# Designing a minibinder for an archaeal HTH domain protein

The target is a DNA-binding HTH domain-containing protein from Candidatus Bathyarchaeota.

Target sequence: MTSNIQEQETRRLNIIDGVNEGFGNTKIAAKLGVPLWTVIGDLKKMRHNRDTELQQAYSNAAEQVQVNKRLTANIPEERFHHMTGMSLMEKTFNNMMSFYEPELRKILKSENESDAIRELPDSVRKTLKHNGIIAQGWKTPVITKHARIHLTSKPSNS

Starting binder: SEEEDAKRAKRYQILINPLHFFYGEVKNQGDKAAIEKMKEILRQISAVVSEDKESPASKEVLEELRYIKKGFGEIDDPELHQLFSALLSL

Modelled complex:
């Protein structure tokens, strides 16, 4: 019973983060490893409850899309045909994972992941959260499953 | 004000993502046109910082940019380097 409440709140916050990143419901469901109807149901519940964090996340995503469109407007289509829409955000995720790899691997090796995340500058931590690399765990931030898989799928040199 | 600072913080957050995207285009694709987009982004950040250099949001983005500059400093473009230096006032 208590773990169900914790699980629901964690899922709520991770769905809000996905909305804030500009992901559609299908991508959010895949990222969290839950059925699409779970995400849709949770969003419906949050809208019924007038969840202000969700409202802010939609506003943030809309602004991000507009800025991205302005900055990419004059780039040749052939160079960006692999980066339309959501692929632009996915490529930003990959670029950030590569850029912050030393810090992320240090966090994953630490005994206390939450404390290690807090050693990052606040602004960097917020940016990583905005891009789905860090998410809300129970009471504390954690590295997302997506980010962990990305890091552990790169084998060490033997 | 707090409300103006919150608006400032949001403008910074929205600009940092495409900065990382275009850096990746330079590094991974050798796309020098992406350098021009990075300069455009830095100019927009600089304009917002100039409105209130001492605001909490402005101090946070400058801290983040100092952190990022260590990874972006390998780009051989003198104007980009000048924009970073002027913005950071170092």
């Amino acid at each position: 019973m208590t773990s169900n409440i914790q699980e629901q709140e964690t899922r709520r916050l991770n769905i809000i983060d996905g909305v804030n990143e500009g992901f559609g419901n299908t991508k959010i469901a895949a990222k969290l490893g839950v059925p699409l109807w779970t995400v849709i149901g949770d969003l419906k519940k949050m809208r019924h409850n007038r969840d202000t964090e969700l409202q802010q996340a939609y506003s943030n995503a809309a602004e991000q899309v507009q800025v991205n469109k302005r900055l990419t407007a004059n780039i040749p289509e052939e160079r960006f045909h692999h980066m339309t829409g959501m692929s632009l955000m996915e490529k930003t995720f990959n670029n950030m994972m590569s850029f912050y790899e030393p810090e992320l691997r240090k966090i994953l090796k630490s005994e206390n992941e939450s404390d290690a995340i807090r050693e990052l500058p606040d602004s960097v931590r917020k940016t990583l959260k905005h891009n789905g690399i860090i998410a809300q765990g129970w009471k504390t931030p954690v590295i997302t499953k997506h980010a962990r898989i990305h890091l552990t799928s790169k084998p060490s040199n033997s | 004000s707090e409300e103006e600072d919150a608006k400032r913080a949001k403008r910074y957050q929205i600009l940092i993502n495409p900065l990382h995207f275009f850096y990746g285009e330079v590094k991974n694709q050798g796309d020098k046109a992406a350098i021009e987009k990075m300069k455009e982004i830095l100019r927009q950040i600089s304009a917002v910082v100039s409105e209130d250099k001492e605001s909490p949001a402005s101090k946070e983005v400058l801290e983040e940019l100092r952190y990022i500059k260590k990874g972006f400093g390998e780009i051989d473009d003198p104007e980009l380097h000048q924009l970073f230096s002027a913005l950071l006032s170092l």

All structures here are computed, and every verdict on binding is a prediction drawn from a modeled interface, not a measurement.

## 1. Can the H20->F mutant out-bind the starting design?

Yes, it is predicted to. In the binder's first helix, H20 lies against target M96, F99 and Y100. Phenylalanine keeps those neighbors and adds a backbone hydrogen bond to target N95. Its nonpolar ring probably suits this greasy patch better than polar histidine does. This mutant becomes the incumbent.

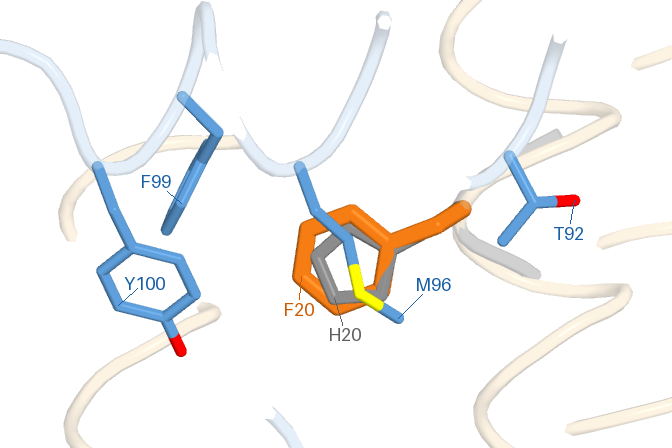
H20->F beside target M96, F99 and Y100, with the old side chain gray, the new one orange and target residues blue. Each close-up shows one of several predicted models, with close polar atoms joined by dashes; some don't hold up in repeat predictions, and the text doesn't count them.

## 2. Would I41->V strengthen the binder's grip?

No, predicted binding stays roughly where it was. Isoleucine and valine both reach from the second helix to target L71, so the extra carbon seems dispensable. The incumbent keeps I41.

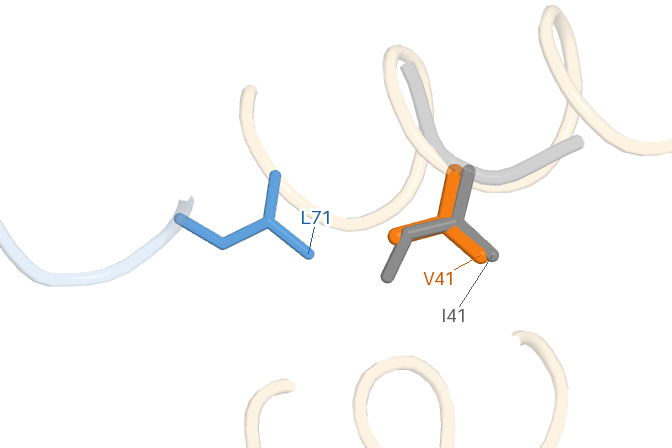
I41->V with target L71.

## 3. Does Q29->A hurt or help?

Neither, in the model. Q29, in the first helix, only grazes target H82, and alanine makes no lasting contact. There seems little to lose here, and Q29 stays.

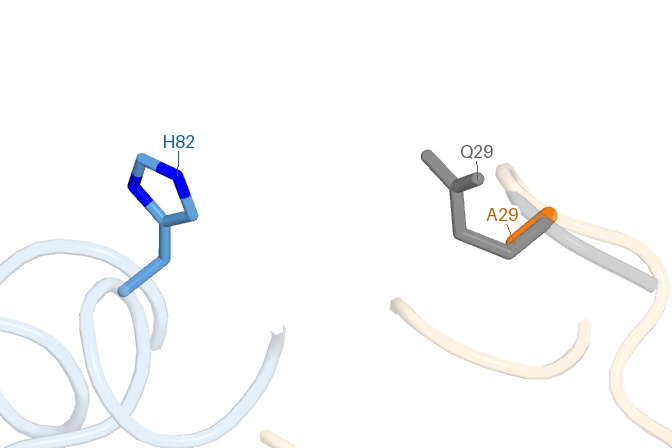
Q29->A with target H82.

## 4. Is the P18->L mutant a weaker or stronger partner?

Stronger, by prediction. From the first helix, proline contacts target L71, while leucine also reaches N68 and L88. Nearby, binder Q13 and N17 gain hydrogen bonds to target T127 and H130 respectively, though binder I14 loses some contact.

Leucine probably fills this largely hydrophobic site better. It also restores the backbone NH that proline lacks, which may steady the helix. The incumbent now carries H20->F + P18->L.

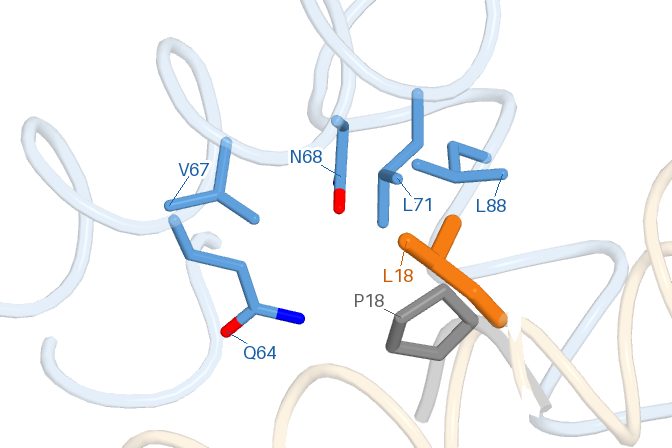
P18->L with target N68, L71 and L88.

## 5. Does K37->R weaken or strengthen binding?

Neither; the prediction holds steady. K37, in the second helix, hydrogen-bonds to the backbone of target L71. Arginine bonds to the backbone of N74 instead, apparently an even trade. K37 remains.

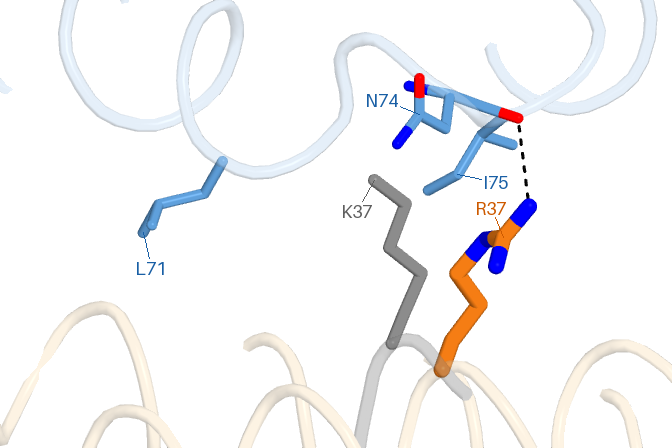
K37->R with target L71, N74 and I75.

## 6. Could I14->A weaken the interaction?

Unlikely; it is expected to stay similar. I14, in the first helix, rests against target Q64 and V67, whereas alanine just brushes N68. Those isoleucine contacts seem to add little, but removing them brings no gain, so I14 stays.

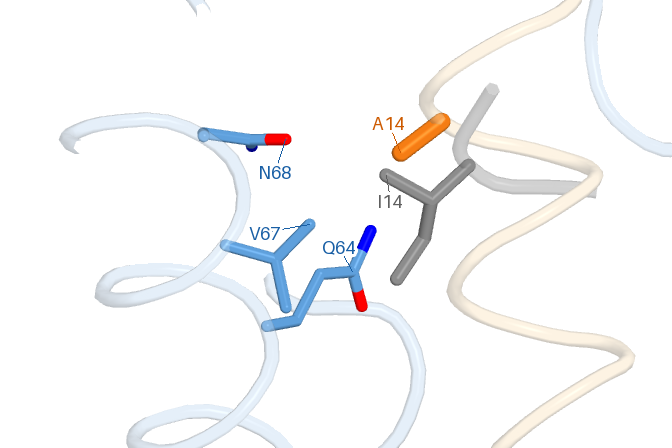
I14->A with target Q64, V67 and N68.

## 7. Can the E60->D mutant out-bind the incumbent?

No, the two tie in the model. The shorter acid preserves the salt bridge from the third helix to target K126. Binder R11 also comes near the like-charged target R70, with no evident net cost. The incumbent is unchanged.

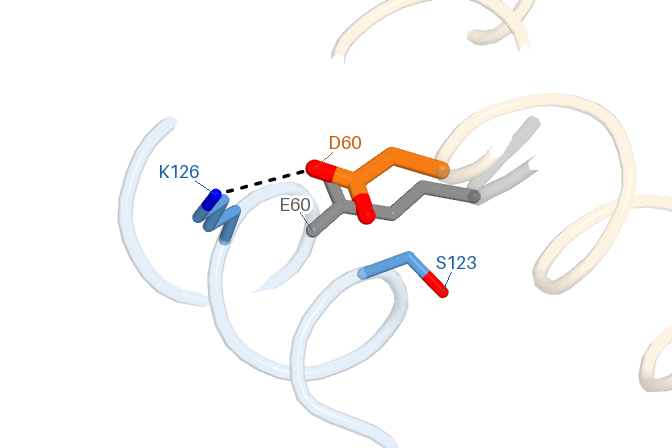
E60->D with target S123 and K126.

## 8. Would N17->H tighten the hold on the target?

No, it is predicted to weaken the grip. N17, in the first helix, touches target T92 and hydrogen-bonds to H130 and N131. Histidine keeps T92 and N131 and adds Q64 and M89, but loses the bond to H130. Binder Q13 also shifts its hydrogen bond from target T127 to H130.

The bulkier ring may disturb a polar network that the compact amide fits well. N17 is retained.

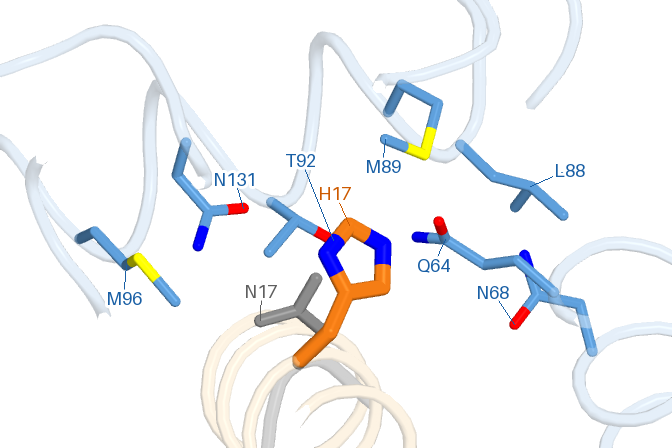
N17->H with target Q64, M89, T92 and N131.

## 9. Does I14->S hurt or help?

Neither, according to the prediction. Serine gives up the nonpolar contact with target V67 and hydrogen-bonds to Q64 and N68. Together with the alanine mutant, this suggests a tolerant position where new hydrogen bonds bring no net benefit. The incumbent keeps I14.

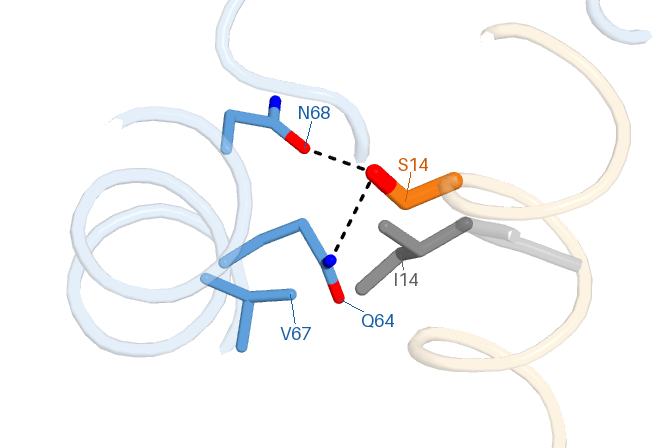
I14->S with target Q64, V67 and N68.

## 10. Is the Y67->L mutant a weaker or stronger partner?

Weaker, the model suggests. From the third helix, Y67 nestles against target Y100, P121 and V124 and hydrogen-bonds to E103. Leucine retains only P121. Binder E63 and E64 also lose hydrogen bonds to target S123, and binder I68 leaves target F99.

Tyrosine offers a broad ring with a hydroxyl at its tip, and this site probably uses both. Y67 stays.

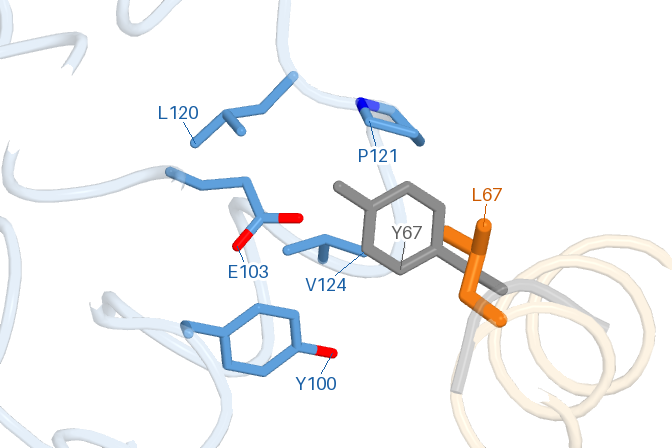
Y67->L with target Y100, E103, P121 and V124.

## 11. Does E64->L weaken or strengthen binding?

It weakens predicted binding sharply. Binder E64, in the third helix, lies along target S123 and V124 and hydrogen-bonds to T127. Leucine keeps the first two contacts, including a backbone bond to S123, but its side chain cannot bond to T127. Binder Q13 loses target T127 too, and binder E63 leaves target P121.

Removing the polar tip may unsettle a spot where the first and third helices both meet the target. The incumbent keeps E64.

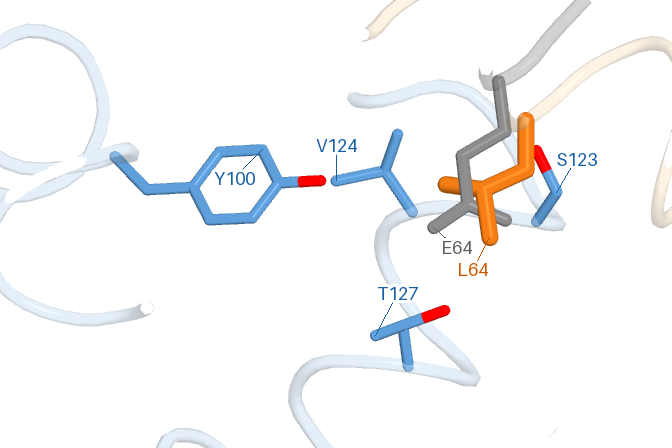
E64->L with target S123, V124 and T127.

## 12. Could E60->L weaken the interaction?

Unlikely; computed binding stays similar. The salt bridge to target K126 disappears, but leucine leans on K126 and S123 and makes a backbone hydrogen bond to S123. Either these contacts compensate or the bridge is worth little. E60 remains.

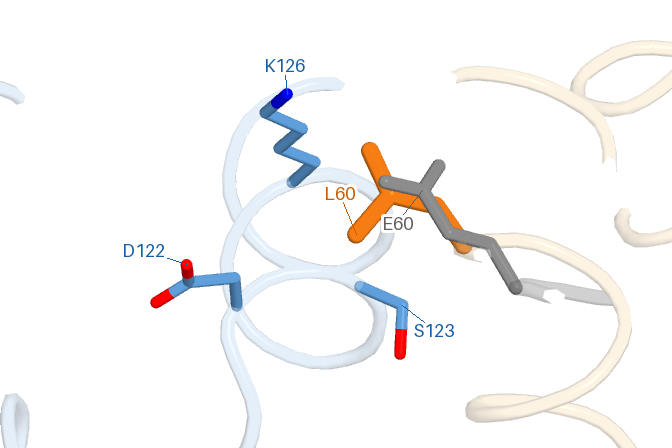
E60->L with target S123 and K126.

## 13. Can the E63->V mutant out-bind the incumbent?

No, the prediction is a tie. Binder E63, in the third helix, touches target P121 and hydrogen-bonds to S123. Valine keeps only the P121 contact, so that bond appears optional. The incumbent stands.

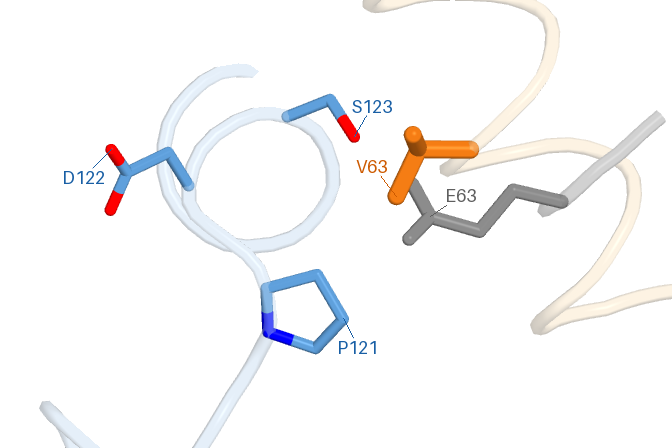
E63->V with target P121 and S123.

## 14. Would L15->W strengthen the binder's grip?

No, modeled binding hardly moves. L15, in the first helix, only skims target L71, and tryptophan finds no stable partner despite its size. Binder F22 loses contact with target I75, at no apparent cost. L15 stays.

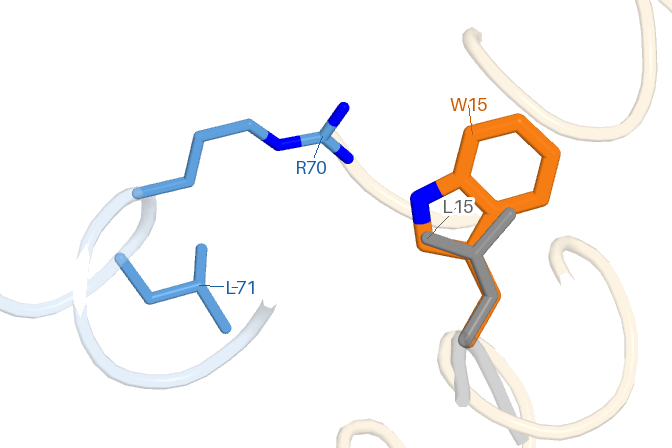
L15->W with target R70 and L71.

## 15. Does E64->D hurt or help?

It hurts predicted binding badly. Aspartate keeps the charge and the hydrogen bonds to target S123 and T127, but no longer reaches V124. As with leucine, binder Q13 loses target T127 and binder E63 loses target P121.

Leucine offers nonpolar contact without the acid, aspartate offers the acid without the reach, and both fare far worse. The likely lesson is that this site needs glutamate's length and polar tip together. E64 is retained.

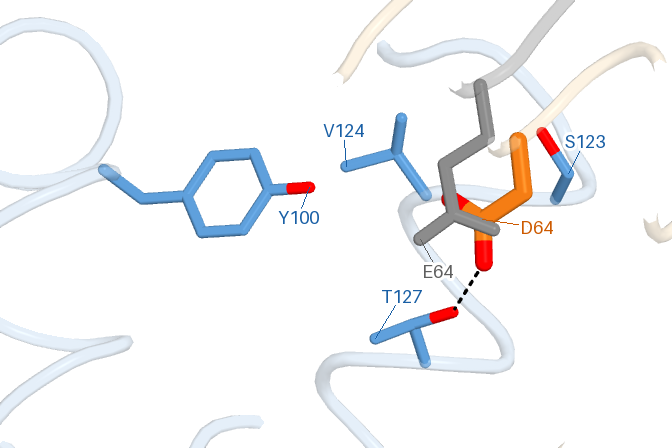
E64->D with target S123, V124 and T127.

## 16. Is the F21->E mutant a weaker or stronger partner?

Much weaker, by prediction. F21, in the first helix, sits among target M83, L88 and K91. Glutamate still touches M83 and forms a salt bridge with K91, but loses L88. Binder N17 also drops its bond to target H130.

Placing a charge in this mostly nonpolar pocket probably costs more than the salt bridge and a few new contacts elsewhere repay. F21 stays.

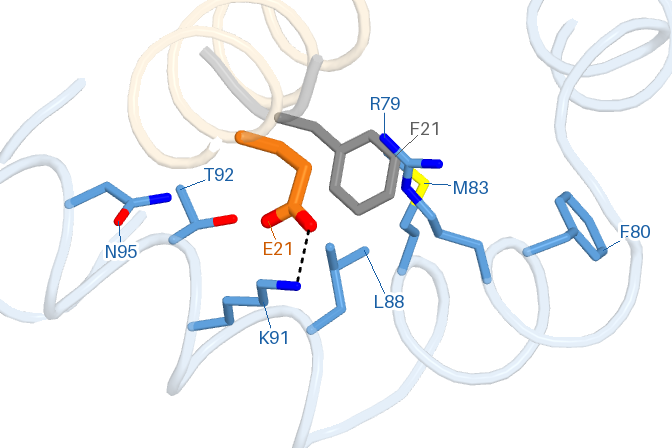
F21->E with target M83, L88 and K91.

## 17. Does Y23->F weaken or strengthen binding?

Neither; computed binding is steady. Both rings rest against target F99 from the first helix, so the hydroxyl seems unimportant. The incumbent keeps Y23.

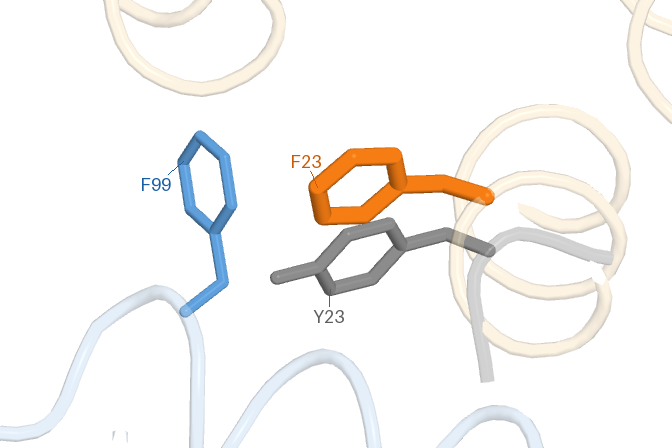
Y23->F with target F99.

## What this target wants

The best design carries H20->F + P18->L. Its modeled interface is confident, and it is predicted to bind far better than the starting design.

Final binder: SEEEDAKRAKRYQILINLLFFFYGEVKNQGDKAAIEKMKEILRQISAVVSEDKESPASKEVLEELRYIKKGFGEIDDPELHQLFSALLSL

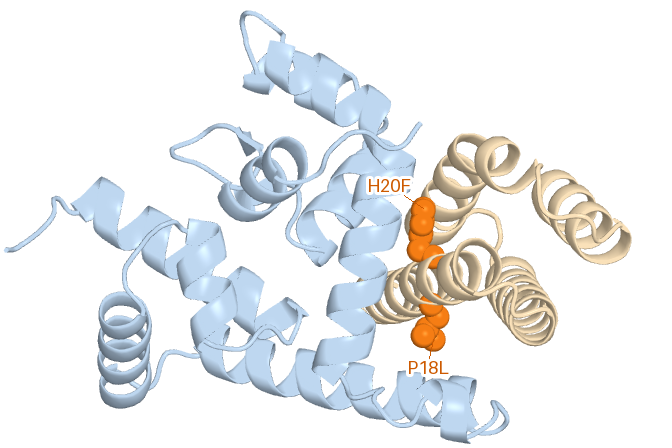
The final complex, with the target pale blue, the binder pale orange and the side chains that differ from the start as orange spheres.

The predictions favor a hydrophobic center on the binder's first helix: leucine at 18 against target L71 and L88, phenylalanine at 20 against M96, F99 and Y100, and phenylalanine at 21 among M83, L88 and K91. Beside them, binder position 17 does better with a compact asparagine, which bonds to target H130 and N131.

On the third helix, they favor glutamate at 64, long enough to touch target V124 while bonding to T127, and tyrosine at 67, which covers Y100, P121 and V124 and bonds to E103. The substitutions tried at binder positions 14, 15, 23, 29, 37, 41, 60 and 63 make little predicted difference.

The models argue against an acid at binder position 21, a histidine ring at 17, a shorter or nonpolar side chain at 64, and trading the tyrosine at 67 for leucine. They also suggest that a new hydrogen bond or salt bridge is a poor reason to give up a side chain that already fits.